# Side-chain recognition between a nanobody and a DUF2493 protein

The target was a DUF2493 domain-containing protein from Siminovitchvirus: MRVLCTGSRDFKNVDMVIDALLELPADSVIIHGGAKGLDKIVDIIARQLGFEVEEYKAEWKGDKREGLYRNSQMLHEGKPEYGLGFRSKLNSKGTNDMLMKMGQAGIPHKIYNDF

The binder began as this nanobody: QVQLVESGGGVVQPGRSLRLSCAASGSVKRIKVAGWYRQAPGKQRELVASIDARIGTTNYADSVKGRFTISRDNSKNTMYLQMNSLKPEDTAVYYCYADVYVPMPGGILKLVRYWGQGTQVTVSS

Predicted starting complex, target first:
């Protein structure tokens, strides 16, 4: 199952990520955006749990819009079938953008809030 | 942390069967591998059988292949060892174990092995 993981740049709850990933099928492919916070935790944890990982880093040097383009790239090229959102606070703009895009594309997703 | 409790050991005649059970509690979702070791008097503890908790891949010691079967019931968080065609050389204390993911600083996951207290299996005429 192709699973897009998105979350806050200041997300720190490693236990939540471990438990969420372990609910996925063992042969899942984990897709993330290569940002700080949640994406870094997912990258490290998913690889150690034995998942295949695909990273989509923003091509950029100071423009916040590149993160939004990367989110669209993950959807279009990553072809996720499911999504996991991890929020450290309600107003996580990049995370909420990715969740909105998945919803508009009809991709089911689950949200984990650490607040 | 994981707690493991074995049951089902006993004394049986050669050629008979026993079924061992290992009930797990605690952080059971984080178990990667579970299985059985045995230790006969004067010998080192040896692997008998193991099962991957997610994909179900099994592994057996050569001495038990075709006679022993490891299985899991996820709804009960219980692992089983069906022991058929028992021989006197199967006499040992049988220990269930689980290798469990434990998070460490820096996002590092370590596998930590937890043991049950053991159950005696004696195969004797």
């Amino acid at each position: 199952m192709r699973v897009l993981c998105t979350g806050s740049r200041d997300f720190k709850n490693v236990d939540m990520v471990i438990d969420a990933l372990l609910e996925l099928p063992a042969d899942s492919v984990i897709i993330h955006g290569g940002a700080k916070g949640l994406d870094k935790i997912v990258d490290i944890i998913a690889r150690q749990l034995g998942f295949e990982v695909e990273e989509y880093k923003a091509e950029w040097k100071g423009d916040k819009r590149e993160g939004l383009y990367r989110n669209s790239q993950m959807l279009h090229e990553g072809k996720p079938e499911y999504g996991l959102g991890f929020r450290s606070k309600l107003n996580s703009k990049g995370t909420n953008d990715m969740l909105m895009k998945m919803g508009q594309a009809g991709i089911p997703h689950k949200i984990y809030n650490d607040f | 942390q994981v707690q493991l409790v074995e049951s089902g050991g006993g004394v049986v005649q050669p050629g008979r069967s026993l079924r061992l059970s290992c009930a797990a509690s605690g952080s059971v979702k984080r178990i990667k591998v579970a299985g059985w070791y045995r230790q006969a008097p004067g010998k080192q503890r040896e692997l008998v059988a193991s099962i991957d908790a997610r994909i179900g891949t099994t592994n057996y010691a050569d001495s038990v292949k075709g006679r022993f079967t490891i299985s899991r019931d996820n709804s009960k968080n219980t692992m089983y060892l069906q022991m058929n065609s028992l021989k006197p050389e199967d006499t040992a204390v049988y220990y269930c174990y689980a290798d469990v993911y434990v998070p460490m600083p820096g996002g590092i996951l370590k596998l930590v092995r937890y043991w049950g207290q053991g159950t005696q299996v004696t195969v004797s005429s």

The site comprised two helical stretches of the target and their adjoining loops. One stretch mixed acidic D15, D19 and E23 with nonpolar V14, I18 and L22, then led into a loop at L24–A26. The other carried I41, I44, I45, Q48 and L49.

Residues are numbered sequentially along each chain, without an antibody numbering scheme. All structures, gains, losses and ties described here were computed rather than measured. Each mutant was made from, and compared with, the best design so far, called the parent sequence.

## R54N

R54N, in CDR2, was predicted to weaken binding greatly. The arginine had hydrogen-bonded to the target backbone at L22 and L24 and rested against L22 and A26. Asparagine only grazed A26, probably because it was too short to reach the same partners.

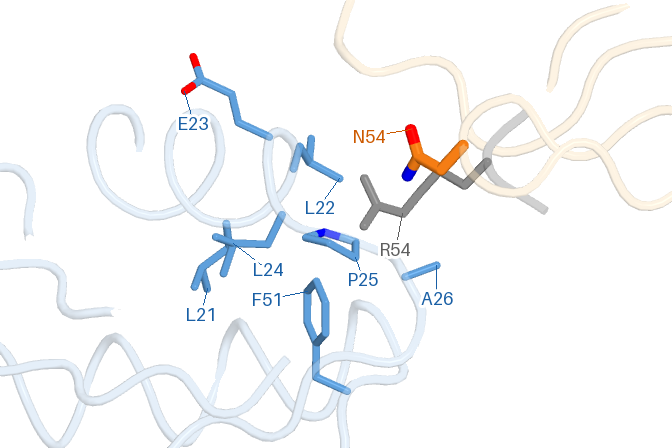
R54N is shown near target L22, L24 and A26, with the old side chain gray, the new one orange and target residues blue. Throughout, dashed lines are the polar contacts of just the one model drawn; only those that persist from model to model count as bonds in the text.

## I55V and G106Y

I55V with G106Y left predicted binding about the same, and neither was kept. Valine, like isoleucine, merely brushed target A26. In CDR3, glycine had lightly touched target I44, and the much larger tyrosine found no lasting partner.

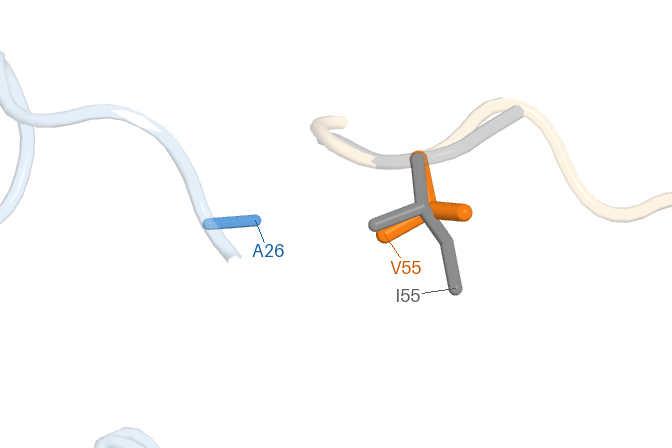
I55V is shown beside target A26.

## R54L and L109S

R54L with L109S came out far behind in the prediction. Leucine lacked arginine's hydrogen-bonding group, while serine removed a CDR3 side chain that had nestled among target I18, I45, Q48 and L49. The mutant could not be placed reliably on the target, and either change may have been responsible.

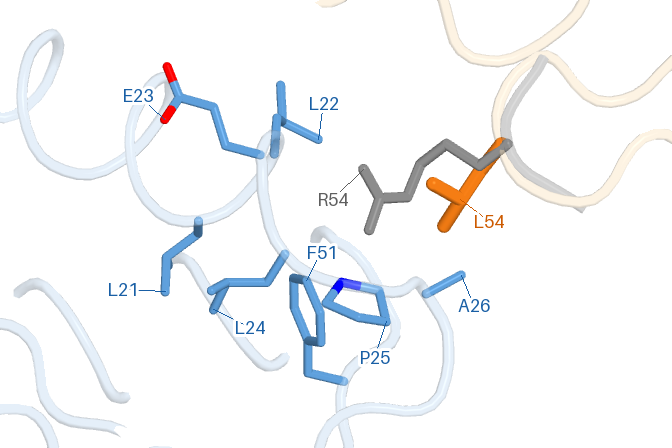
R54L is shown near target L22, L24 and A26, with the mutant laid onto the parent's pose.

## I55R

I55R gave a predicted gain and entered the parent sequence. Where isoleucine had scarcely reached target A26, arginine lay against it. The longer, more flexible side chain plausibly fitted this loop better.

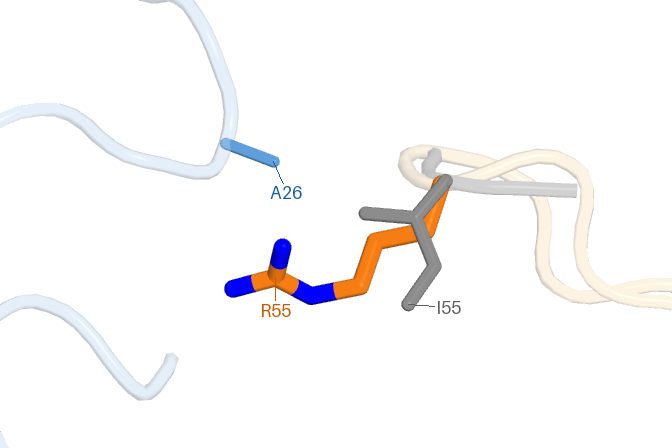
I55R is shown beside target A26.

## R54P

R54P brought a large predicted loss. In the new parent, R54 contacted target L22, A26 and F51 and hydrogen-bonded to the backbone of L24 and P25. Proline, which cannot donate a hydrogen bond, retained only a faint contact with A26.

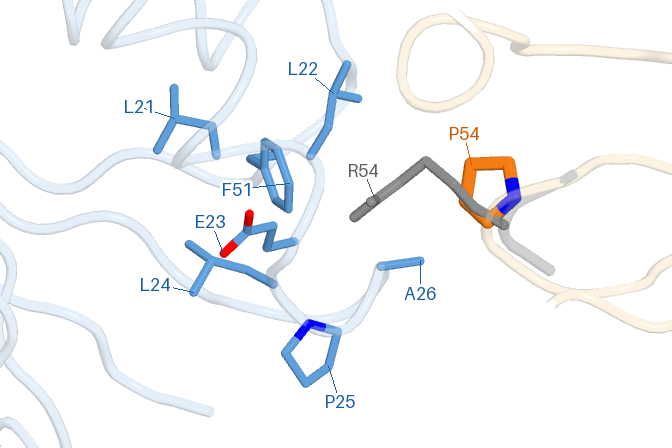
R54P is shown with target L22, L24, P25, A26 and F51.

## Y101S and L109S

The mutant carrying Y101S and L109S was far inferior by the score. Y101 had covered target L49, and L109 the patch around I18, I45 and L49. The nanobody now sat differently, with S101 hydrogen-bonded to target D15 and S109 skimming V14 and D15. Small polar side chains apparently could not hold CDR3 on that nonpolar surface, although the individual effects were not separated.

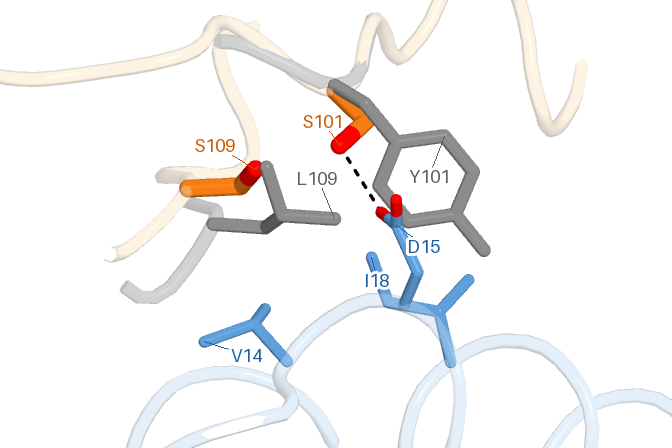
Y101S and L109S are shown near target V14, D15 and I18, with the old binder laid onto the new pose.

## K29R and R54L

K29R with R54L was predicted to bind far more weakly. No dependable binding geometry emerged. Arginine preserved the charge with which K29, in CDR1, had paired with target E23, so suspicion fell mainly on the loss of R54, already costly in single mutants.

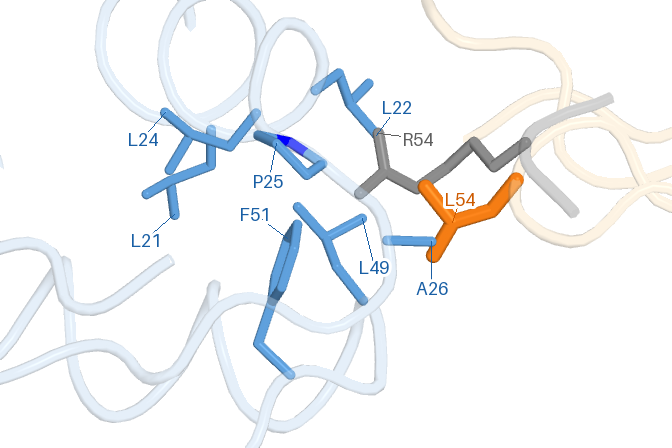
R54L is shown with target L22, L24, A26 and F51.

## Y101W and G107L

Y101W with G107L was predicted to strengthen binding, and both were carried forward. Tryptophan lay on target L49 as tyrosine had. Leucine kept glycine's backbone hydrogen bond to target Q48 and added contacts with V14, I41 and I44. Burial of this hydrophobic patch was a likely explanation, though the larger ring at 101 may have contributed.

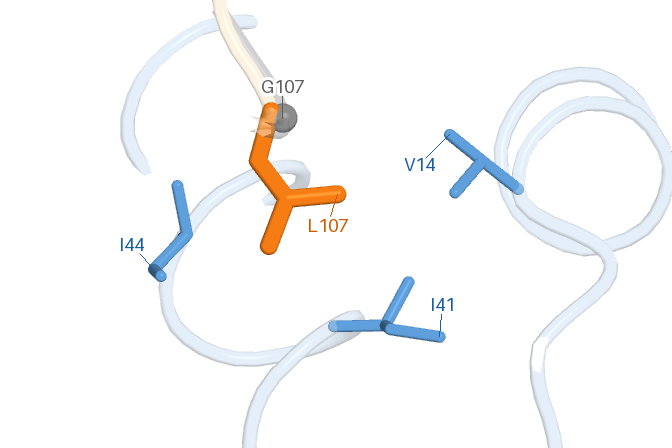
G107L is shown with target V14, I41 and I44.

## K29I and A34E

K29I with A34E came out ahead in the prediction and became the parent sequence. Position 29 traded its salt bridge to target E23 for packing against D19, L22 and E23, while binder R54 lost contact with target F51. Position 34 had no persistent target contact before or after. The new packing may have outweighed the ion pair, but an indirect effect of E34 could not be excluded.

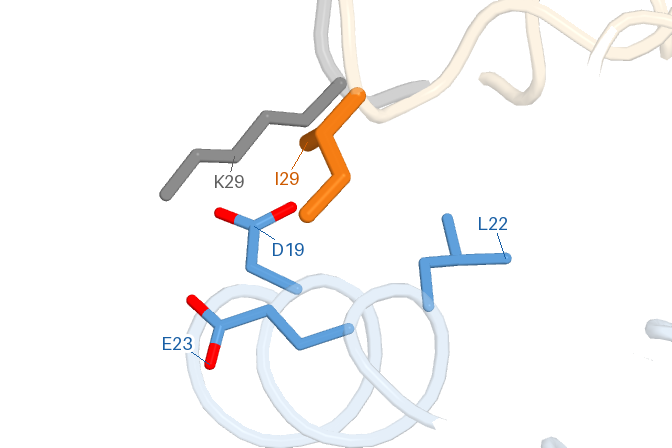
K29I is shown with target D19, L22 and E23.

## R30F

R30F, in CDR1, caused a large predicted loss. Arginine had formed salt bridges with target D15 and D19, hydrogen-bonded to the D15 backbone and leaned on I18 and L22. Phenylalanine preserved only the nonpolar contacts, and binder I29 lost touch with D19. Hydrophobic bulk seemed a poor replacement for positive charge beside these aspartates.

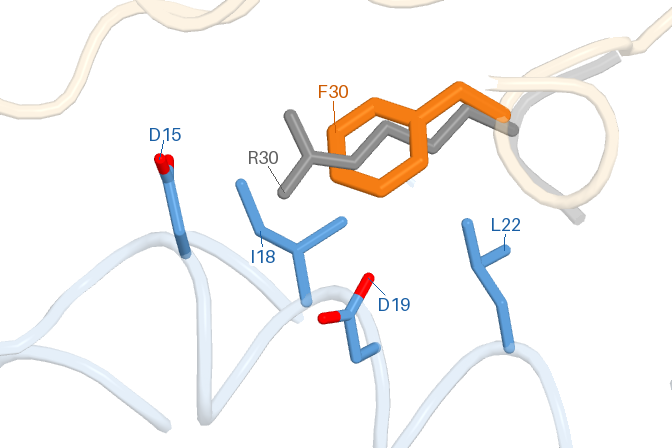
R30F is shown with target D15, I18, D19 and L22.

## R30I and L107S

R30I with L107S was far inferior by the score. The mutant's placement was too uncertain to assign contacts. Isoleucine could not pair with target D15 and D19, and serine offered little to cover V14, I41 and I44, so both substitutions may have hurt.

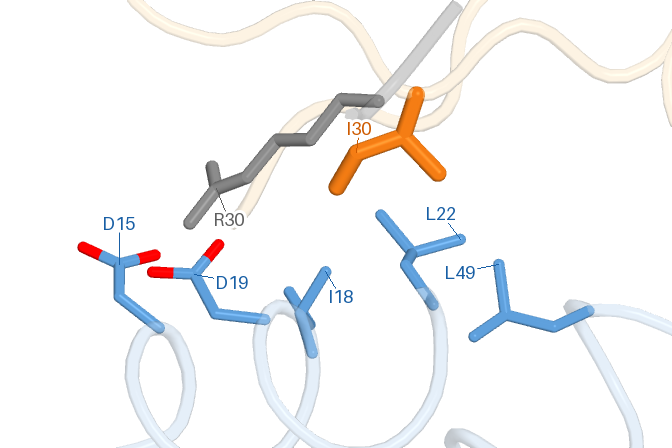
R30I is shown with target D15, I18, D19 and L22.

## R54K and L107R

R54K with L107R was predicted to weaken binding sharply. Lysine kept the hydrogen bonds to the target backbone but no longer packed against L22. R107 retained target I41, I44 and Q48 but lost V14. Binder I29 also parted from target D19, and R30 from the D15 backbone. These modest changes did not fully explain so large a loss, though placing a charge on a nonpolar patch may have added a cost.

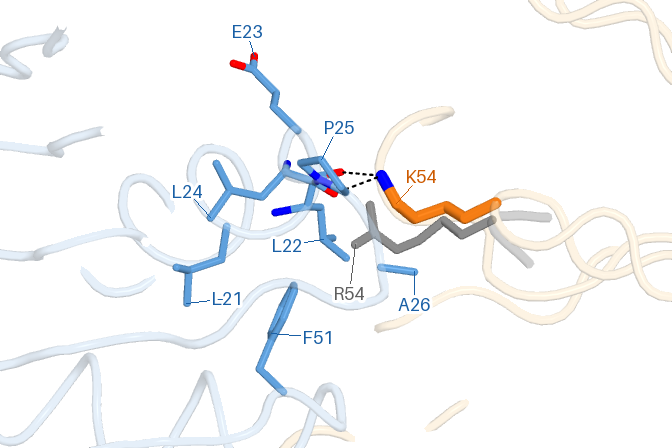
R54K is shown with target L22, L24 and A26.

## P103L and L107Q

P103L with L107Q roughly tied in the prediction, leaving the parent sequence unchanged. L103 added target V14 to proline's contact with I18. Q107 kept V14 and the backbone bond to Q48 but gave up I41 and I44. A gain and a loss may have cancelled, or both effects may have been small.

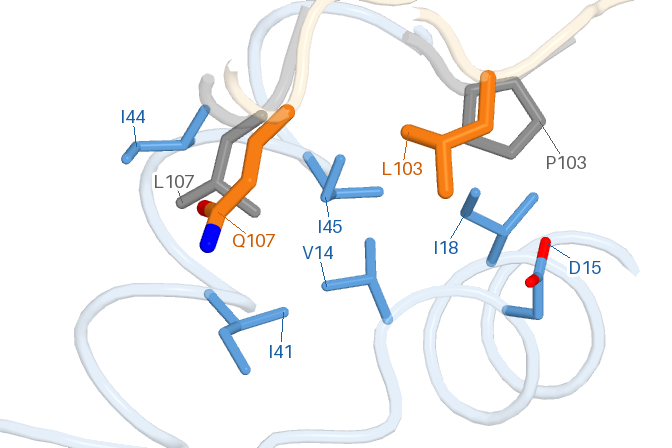
P103L and L107Q are shown with target V14, I18, I41 and I44.

## W101Y and L107G

W101Y with L107G, a return to the starting residues, came out behind in the prediction. The contacts with target L49 and Q48 survived, but glycine could not reach across V14, I41 and I44. This agreed with the earlier gain, again without separating the two positions.

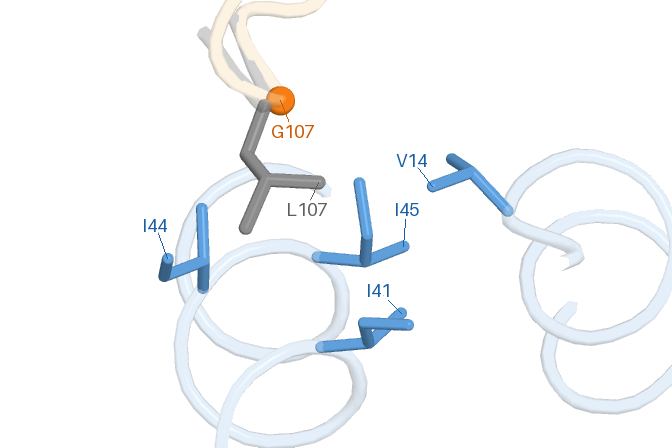
L107G is shown with target V14, I41, I44 and I45.

## I29T and P103M

The I29T and P103M mutant was predicted to bind more weakly. Threonine only skimmed target D19 and L22, where isoleucine had fitted closely. Methionine reached target V14 as well as I18, but binder L107 lost target I41 and binder L109 lost I18. Looser packing in CDR1, crowding in CDR3, or both could have accounted for the result.

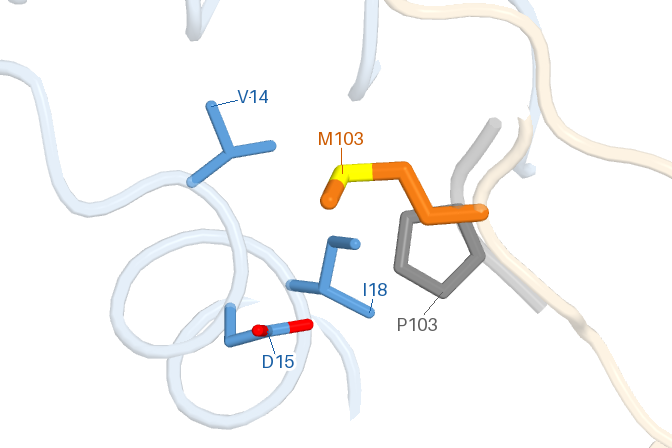
P103M is shown with target V14, D15 and I18.

## R30N and W101M

R30N with W101M fell far behind in the prediction. Asparagine hydrogen-bonded to target D15 and the D19 backbone but made no salt bridges, while methionine contacted I18 and L49. The interface also rearranged: binder R54 left the L22 backbone and paired with target D19, and I29 lost target L22 and E23. As with R30F, the missing charge was a plausible cause, although W101M may have shared the blame.

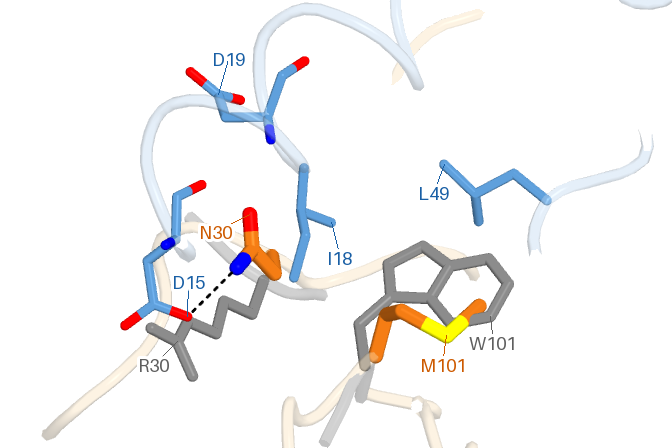
R30N and W101M are shown near target D15, I18, D19 and L49, with the old binder laid onto the new pose.

## R54T

R54T produced a large predicted loss. Threonine made only glancing contacts with target L22, L24 and A26, without the backbone hydrogen bonds. Binder I29 also lost its packing on the target helix, suggesting that R54 helped to seat CDR1.

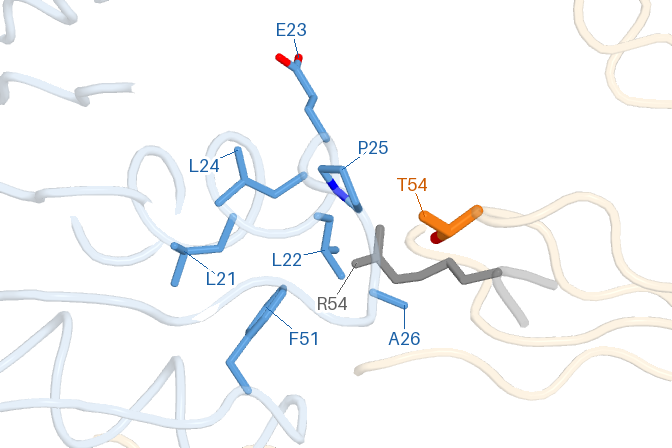
R54T is shown with target L22, L24 and A26.

## R54N and L109I

R54N with L109I was predicted to bind much more weakly. Asparagine retained only hydrogen bonding to the target's L24 backbone, and isoleucine kept leucine's partners except target I45. Binder W101 gained target L22, but I29 and R30 each lost contacts. Because R54N alone had been very damaging in the starting design, the result said little about L109I.

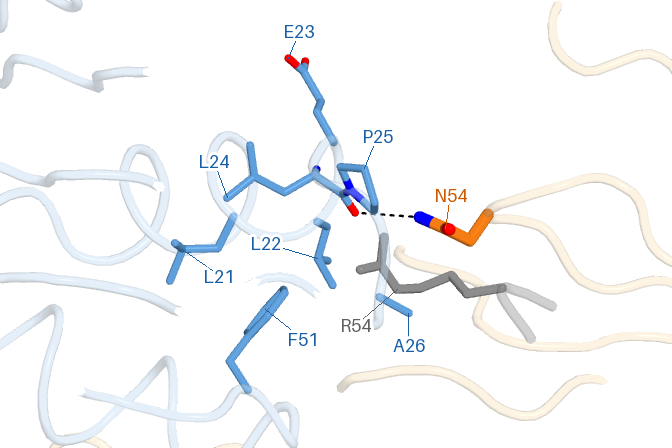
R54N is shown with target L22, L24 and A26.

## The resulting design

The best design carried K29I, A34E, I55R, Y101W and G107L. It was predicted to bind far more tightly than the starting nanobody, through a confidently modelled interface.

Its sequence was: QVQLVESGGGVVQPGRSLRLSCAASGSVIRIKVEGWYRQAPGKQRELVASIDARRGTTNYADSVKGRFTISRDNSKNTMYLQMNSLKPEDTAVYYCYADVWVPMPGLILKLVRYWGQGTQVTVSS

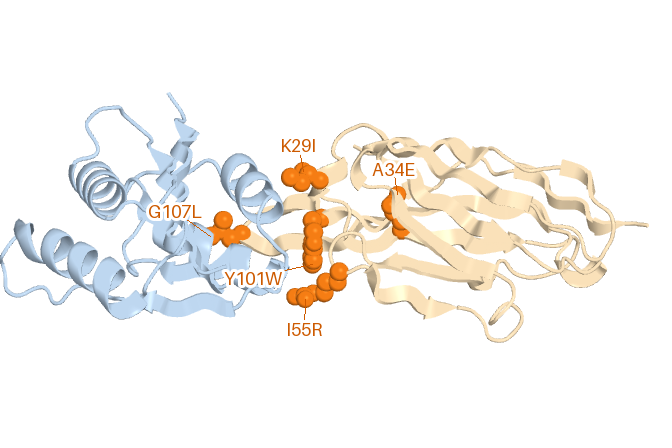
The whole complex is shown with the target pale blue, the binder pale orange and the substituted side chains as orange spheres.

## What the target asked of a binder

The predictions most clearly favored arginine at binder positions 30 and 54, where it combined polar bonding with packing. R30 paired with target D15 and D19 while covering I18 and L22, and R54 reached the backbone where the helix turned into a loop. Arginine was also preferred at 55, where in the best design it both lay against target A26 and hydrogen-bonded to its backbone.

Around these residues, the predictions favored hydrophobic side chains: isoleucine at 29 beside target L22, an aromatic ring at 101 over L49, leucine at 107 on V14, I41 and I44, and leucine at 109 among I18, I45 and L49. Positions 107 and 109 also made backbone hydrogen bonds to target Q48. These preferences rested on paired substitutions and were less certain, and E34 had no demonstrated role of its own.

The changes to avoid were replacing R30 or R54 and putting small polar residues against the hydrophobic patches. Extra bulk at 103 or 106 brought no predicted advantage in the combinations tried.